Target, a histidine kinase sequence from Segatella: MIRVFQTFLDKRNIPSSFVDEQRTMLHFTIDNINYLFSYNFNEDPVYVRIIIPNAGEVDLDKPEAVRMLYDLTNTYKVGKAYAANGQVWFSTEAFIYIKEEVDPLFQRMIQVLHDMLNQYRLKYNGSKSK

Starting binder, a 125-residue nanobody: EVQLQASGGGFVQPGGSLRLSCAASGYPFNLFAMGWFRQAPGKEREFVSAIGPGRRGITYYADSVKGRFTISRDNSKNTVYLQMNSLRAEDTATYYCAPILIENNNPGNLRVLYWGQGTQVTVSS

Co-folded model of the target and the binder:
Amino acid sequence: MIRVFQTFLDKRNIPSSFVDEQRTMLHFTIDNINYLFSYNFNEDPVYVRIIIPNAGEVDLDKPEAVRMLYDLTNTYKVGKAYAANGQVWFSTEAFIYIKEEVDPLFQRMIQVLHDMLNQYRLKYNGSKSK
Amino acid sequence: EVQLQASGGGFVQPGGSLRLSCAASGYPFNLFAMGWFRQAPGKEREFVSAIGPGRRGITYYADSVKGRFTISRDNSKNTVYLQMNSLRAEDTATYYCAPILIENNNPGNLRVLYWGQGTQVTVSS
């Protein structure tokens, strides 16, 4: 699956690099947005995940932060907004049963994340990278 | 390619202090948490400390080092530091830095992405 996703990126002239020794996770950038792609080879059906990590700072002790994450998750099909290490993360996941039409799937997964990030930045004044 | 160089080790008497540093290159440093791990001869590599990315980087410490060690990072230099105070003989080990992924504030989901080269710390009278 990792090579299938690399081919999807190559067709679009998007460079990627592995971020781990076991070569199970790719980093790529679209319009200065950082994405991670990962898969679990041992699962049947194949499980894939695309993530926007570290989209902005968040403090879960504040009720407005929890409401924000809930609202984002509740607004987008198959998308999750959550916190890790004091940072907002967006992810979308899929189980792949039929490998023949993965290009439209990957495009939609990236589009969901892009839309979630845009909504976050527009409505909740997400922090900018410094 | 990915390069992780830990430095600052050495010989020190019990009660002494050392400051380790780890310079990183060849990967997106600001996306990932950074961790310190250590391995004494004949023992398993164990977690020491970690610090999350960004200005509000959450810190984590193993119970054995809380109050004695302080982790910090300088994103402008792609460098993570470990200040070790009140050193004890049991702190003797090779210390490794590593980029790590912590996906959901659950320490059990800690994943080491790459191992750096280690630096030796020896605490003896």
């Amino acid at each position: 699956m990792i090579r299938v996703f690399q081919t999807f990126l190559d067709k679009r002239n998007i460079p990627s690099s592995f971020v781990d020794e076991q070569r199970t996770m790719l980093h790529f950038t679209i319009d200065n947005i950082n994405y991670l792609f990962s898969y679990n080879f041992n699962e049947d059906p194949v499980y894939v995940r695309i993530i926007i990590p570290n989209a902005g700072e968040v403090d879960l002790d504040k009720p407005e932060a929890v409401r924000m994450l809930y609202d984002l998750t509740n607004t987008y099909k198959v998308g999750k907004a959550y916190a890790a290490n004091g940072q907002v993360w967006f992810s979308t996941e899929a189980f792949i049963y039929i490998k023949e039409e993965v290009d439209p799937l990957f495009q939609r997964m990236i589009q969901v994340l892009h839309d979630m990030l845009n909504q976050y930045r527009l409505k909740y004044n997400g922090s900018k990278s410094k | 390619e990915v390069q992780l160089q830990a430095s600052g080790g050495g010989f020190v008497q019990p009660g002494g202090s050392l400051r380790l540093s780890c310079a990183a290159s060849g990967y997106p440093f600001n996306l990932f948490a950074m961790g310190w791990f250590r391995q004494a001869p004949g023992k398993e590599r164990e977690f020491v400390s970690a610090i999350g990315p960004g200005r509000r980087g959450i810190t984590y410490y193993a119970d054995s080092v809380k109050g004695r060690f302080t982790i910090s990072r300088d994103n402008s230099k792609n460098t993570v530091y470990l200040q070790m105070n009140s050193l004890r003989a049991e702190d003797t080990a090779t210390y490794y830095c590593a980029p790590i992924l912590i996906e959901n504030n659950n320490p059990g989901n800690l994943r080491v992405l790459y191992w750096g080269q280690g630096t030796q710390v020896t605490v003896s009278s």

The site was a patch of target strands, including M25, L36 and W89, bordered by loops around D20, N54 and N85. The binder met it with its three variable loops, CDR1, CDR2 and CDR3. Numbering runs sequentially along each chain, rather than by an antibody scheme.

All structures and binding outcomes here are computer predictions, not measurements. Each mutant was built on the baseline, the best design so far, and its replacements were discarded unless predicted binding improved. Replaced residues are always the binder's, and their contact partners the target's.

## Mutant 1

R56I removed a CDR2 salt bridge to target D59. Y114R replaced a CDR3 ring that lay against V19, D20 and E21 and hydrogen-bonded to that loop's backbone. Carrying both, the binder was predicted to bind about as well as the baseline. I56 only grazed E57, and R114 rested on E21. The salt bridge seemed dispensable, and arginine may have suited the acidic loop.

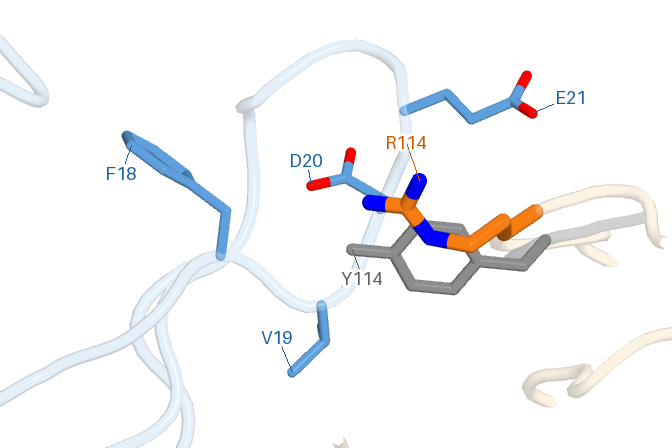
Y114R beside target F18, V19, D20 and E21, with the old side chain gray, the new one orange and target residues blue. The close-ups each come from a single predicted structure, whose polar contacts are dashed; only those that persist from model to model count as bonds in the text.

## Mutant 2

Consider F32H and R111E. In CDR1, F32 touched target V19 and L36; in CDR3, R111 formed a salt bridge with D20 and a hydrogen bond with T24. Predicted binding fell sharply, leaving no reliable pose. Either could have been responsible: histidine put polarity on a greasy patch, and glutamate brought like charges together.

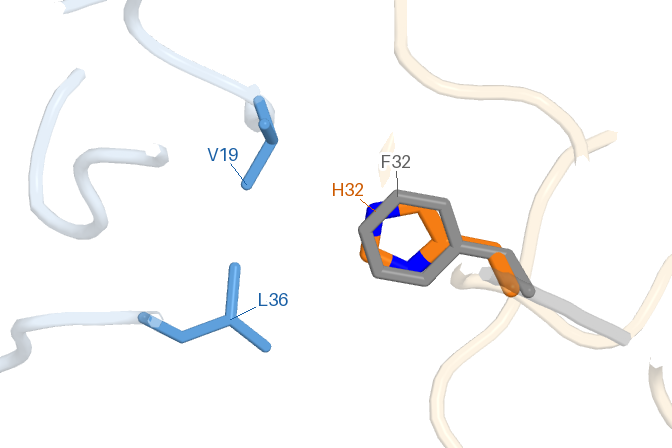
F32H with target V19 and L36.

## Mutant 3

G52D and I58N altered CDR2, where G52 brushed target N85 and I58 leaned on it. When both were applied, modelled binding stayed about level. Binder D52 and A33 now met N85, while N58 drifted free and binder Y60 and N105 lost their hydrogen bonds to it. Gains and losses may have cancelled.

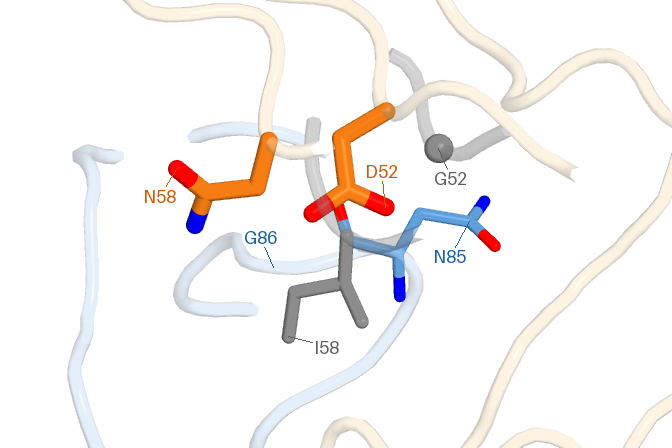
G52D and I58N with target N85 and G86.

## Mutant 4

R55W replaced a CDR2 residue that skimmed target E57, and L101M a CDR3 residue seated on M25 and W89. According to the model, binding was essentially unaffected. W55 hardly reached K130, while M101 kept the old partners and added L36. Flexible, nonpolar methionine apparently fitted this hydrophobic patch.

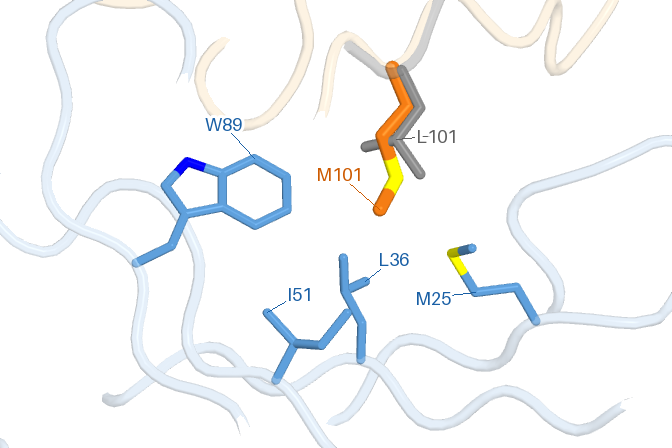
L101M among target M25, L36, I51 and W89.

## Mutant 5

P53I, R55Y, I102S and Y114P came together. Binder P53 and I102 had flanked target N85, R55 had skimmed E57, and Y114 had gripped the D20 loop. The predicted outcome was a steep decline, with no trustworthy placement. Proline may have distorted the backbone at 114, though the other replacements could equally have contributed.

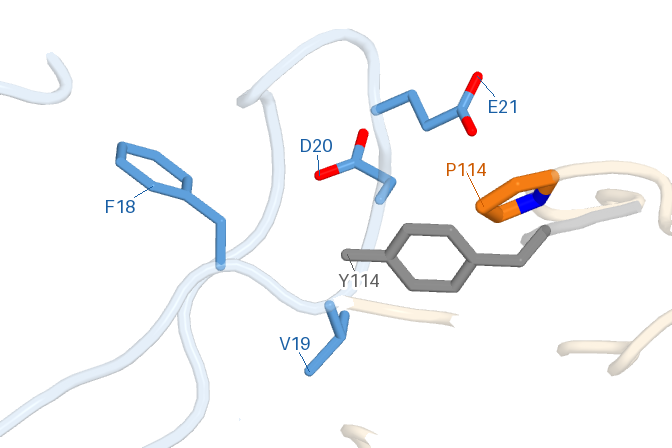
Y114P beside target F18, V19, D20 and E21.

## Mutant 6

R56Y and E103L removed salt bridges to target D59 and R49, and E103 had also touched W89. N105E replaced a CDR3 hydrogen-bond partner of the N85 backbone. This variant roughly kept its predicted affinity. Y56 and L103 made only glancing contact, but E105 hydrogen-bonded to the backbone of A84, N85 and G86, perhaps compensating.

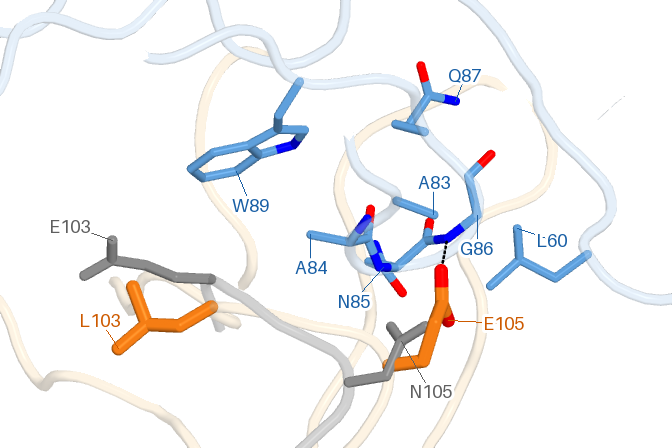
N105E and E103L near target A83 through Q87 and W89.

## Mutant 7

L31R changed a CDR1 residue that touched target N34 and P53 and bonded through its backbone to N54. I58M and Y114D changed contacts with N85 and the D20 loop. Carrying these, the binder was predicted to bind far more weakly and had no dependable pose. Aspartate beside target D20 and E21 might have been repelled, but its effect was not isolated.

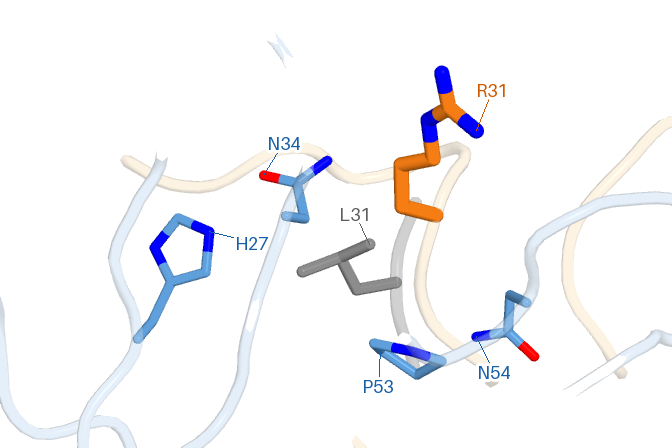
L31R with target H27, N34, P53 and N54.

## Mutant 8

Consider P53L, R111K and L113Y. Binder P53 touched target N85, R111 paired with D20, and L113 lay on D20 while bonding backbone to backbone with E21. Predicted binding hardly moved. L53 shifted to N54, Y113 to V19, and K111 lay against D20 and M25 without the salt bridge. Retaining positive charge near the acidic loop may have helped.

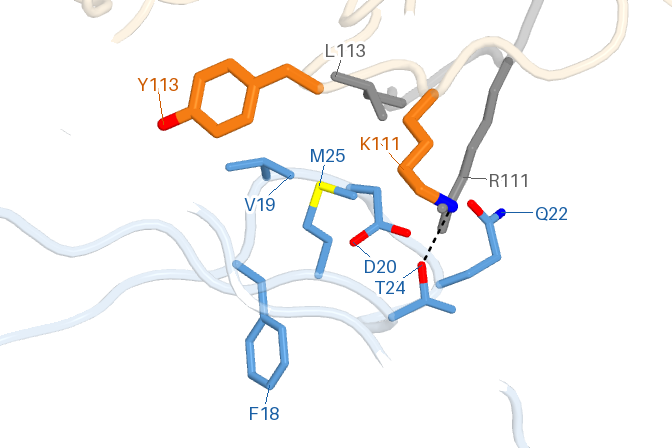
R111K and L113Y near target V19, D20, T24 and M25.

## Mutant 9

L31Y and P53Y put large rings where the binder had touched target N34 and P53, and N85, respectively. When they were applied, modelled binding weakened. Yet Y31 added H27, L36 and a hydrogen bond to the N34 backbone, while Y53 settled on N54. These contacts did not explain the decline.

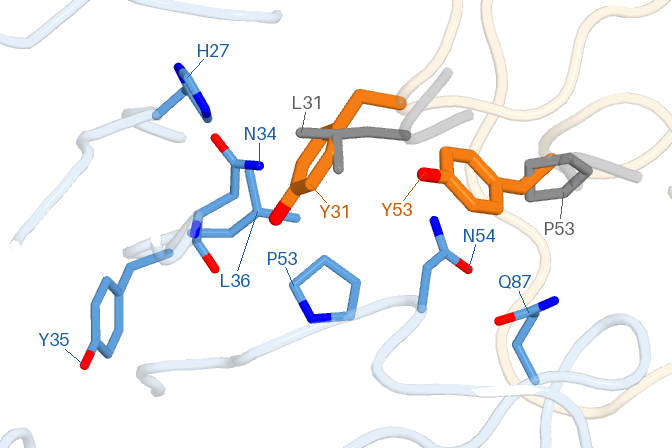
L31Y and P53Y near target H27, N34, L36, P53 and N54.

## Mutant 10

F32W enlarged the ring on target V19 and L36, N105Q lengthened a partner of the N85 backbone, and R111L removed the charge facing D20. According to the model, binding dropped greatly and the pose became uncertain. Crowding at 32 or the missing charge could account for it.

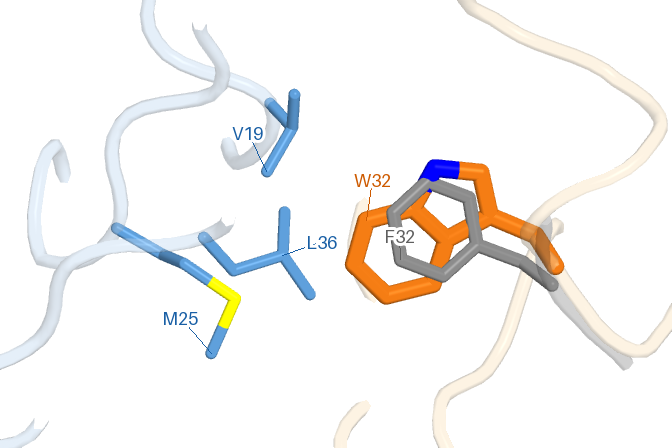
F32W with target V19, M25 and L36.

## Mutant 11

P53Q replaced a contact with target N85, while E103I and R111S removed salt bridges to R49 and D20. The predicted outcome was a large decline, without a credible pose. Since mutant 6 had tolerated losing E103, suspicion fell more on the other two replacements.

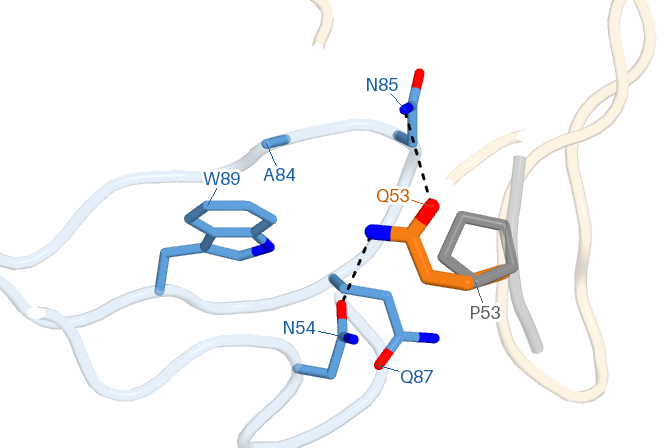
P53Q near target N54, N85, Q87 and W89.

## Mutant 12

P53A and I102L changed residues in CDR2 and CDR3 that both pressed on target N85. This variant gained predicted affinity and became the baseline. A53 made only light contact, L102 kept touching N85 and added a backbone hydrogen bond to it, and binder E103 gained one to Y82. A smaller side chain at 53, or branching farther from the backbone at 102, may have let the loops settle.

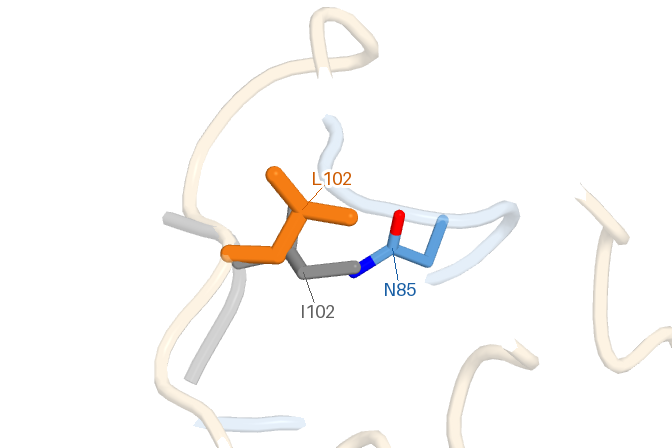
I102L beside target N85.

## Mutant 13

G54Y and N104D replaced residues that grazed target E57 and Q87, and N85, respectively; R111Y replaced the salt-bridge partner of D20. Carrying these, the binder was predicted to bind less well than the new baseline. Y54 met Q87, D104 stayed peripheral, and Y111 offered D20 only a hydrogen bond. Binder R55 and R56 lost their holds on E57 and D59, so either a disturbed CDR2 or the lost charge might have mattered.

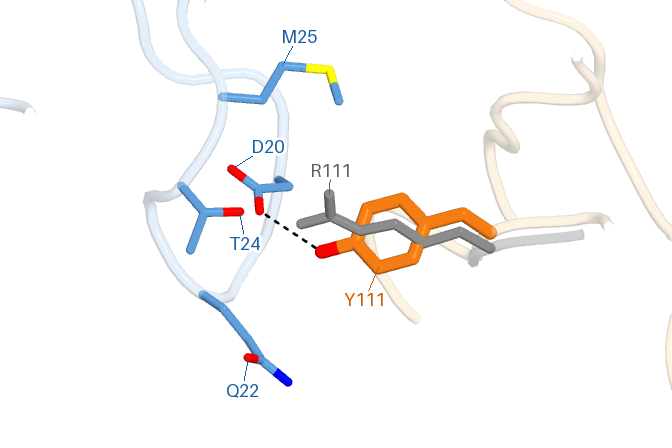
R111Y with target D20, Q22, T24 and M25.

## Mutant 14

Consider P28R, L31Y and Y114F. In CDR1, P28 touched target H27, and L31 touched H27 and N34; Y114 hydrogen-bonded to the D20 backbone. Predicted binding was much worse, with no convincing pose. Phenylalanine lacks tyrosine's hydroxyl, but mutant 1 had tolerated losing that bond, making a bulkier CDR1 a plausible cause.

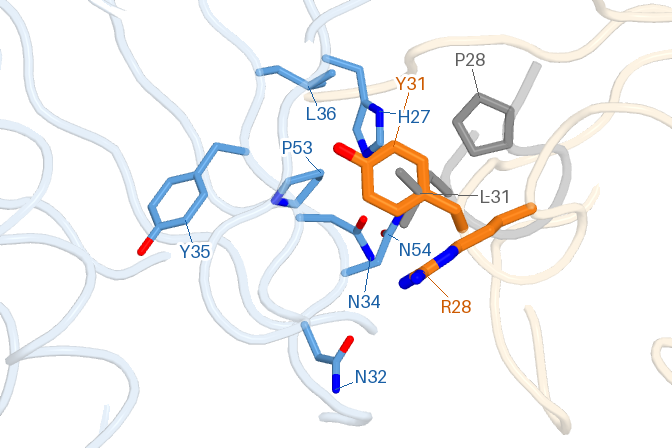
L31Y and P28R near target H27, N34, L36 and P53.

## Mutant 15

F32V and L101V shrank the residues covering target V19, L36, M25 and W89. A33S changed a faint N85 contact, and Y114N removed the ring on the D20 loop. When all were applied, modelled binding weakened drastically and no pose was well supported. The smaller side chains probably left too much hydrophobic surface uncovered.

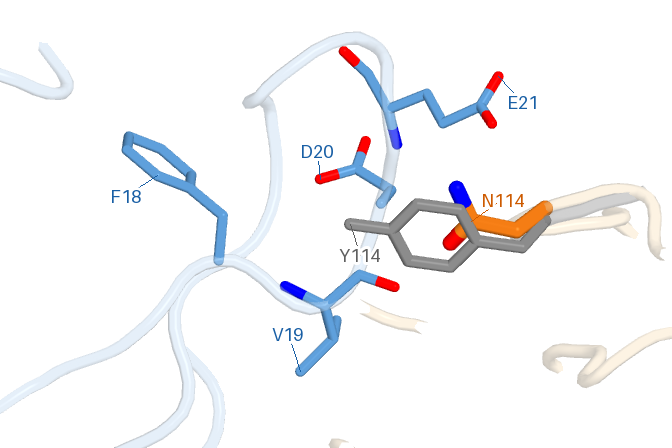
Y114N beside target F18, V19, D20 and E21.

## Mutant 16

R55K changed a residue whose backbone bonded to target E57, and L101F the one on M25 and W89. N104T and N105D altered a light contact and a hydrogen bond with N85. According to the model, binding increased, and all four entered the baseline. K55 added packing against E57, while F101, T104 and D105 largely preserved the old contacts. An aromatic ring may have covered the hydrophobic patch better, though no replacement could be credited alone.

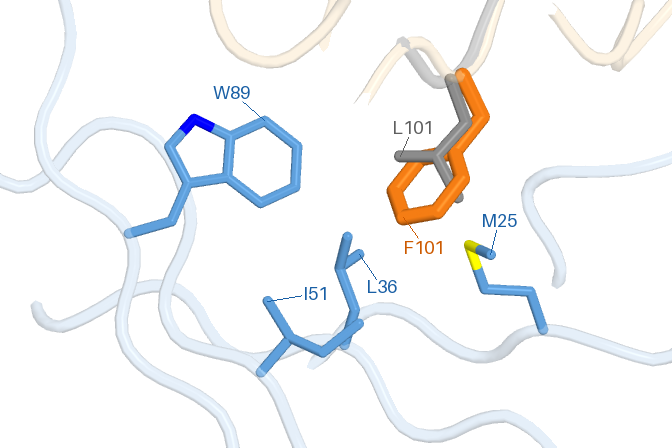
L101F among target M25, L36, I51 and W89.

## Mutant 17

L31V shortened the residue on target H27 and N34, while G108S and N109L changed CDR3 positions with no lasting target contact. The predicted outcome was an improvement, and all three were kept. V31 released H27 but retained N34 and its backbone bond to N54; S108 and L109 stayed off the target. Binder F101 reached L36, and W115 regained a backbone bond to E21 lost in mutant 16, suggesting a subtle reseating.

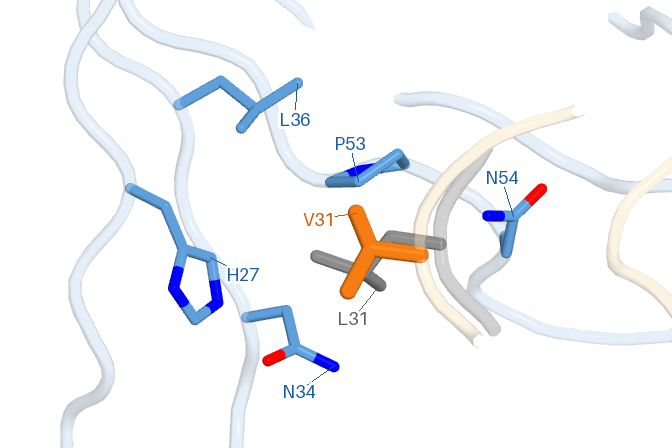
L31V with target H27, N34, L36, P53 and N54.

## What the predictions favored

Mutant 17 was the best design, with a confidently modelled interface and far better predicted binding than the start. It carried L31V, P53A, R55K, L101F, I102L, N104T, N105D, G108S and N109L.

Final binder: EVQLQASGGGFVQPGGSLRLSCAASGYPFNVFAMGWFRQAPGKEREFVSAIGAGKRGITYYADSVKGRFTISRDNSKNTVYLQMNSLRAEDTATYYCAPIFLETDNPSLLRVLYWGQGTQVTVSS

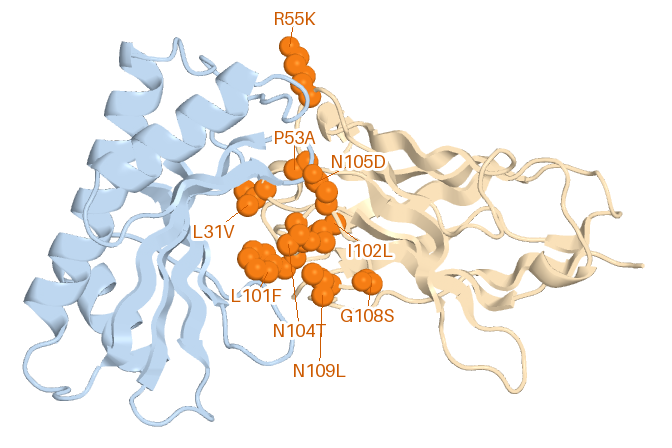
The final complex, with the target pale blue, the binder pale orange and changed side chains as orange spheres.

The predictions favored hydrophobic cover for target V19, M25, L36 and W89, supplied by phenylalanines at binder positions 32 and 101. At the acidic D20 loop, they favored positive charge at 111, with L113 and Y114 alongside. Around target N85, they favored I58 and hydrogen bonds from Y60, the L102 backbone and D105. Binder E103 paired with R49 and Y82, although its salt bridge, like that of R56, could be lost without a clear predicted cost.

Compact side chains at 31 and 53 accompanied gains. The things to avoid were bulky residues at 31, replacing F32, and removing the positive charge at 111: every mutant that did so had weaker predicted binding. Because replacements always came in groups, these preferences remain inferences.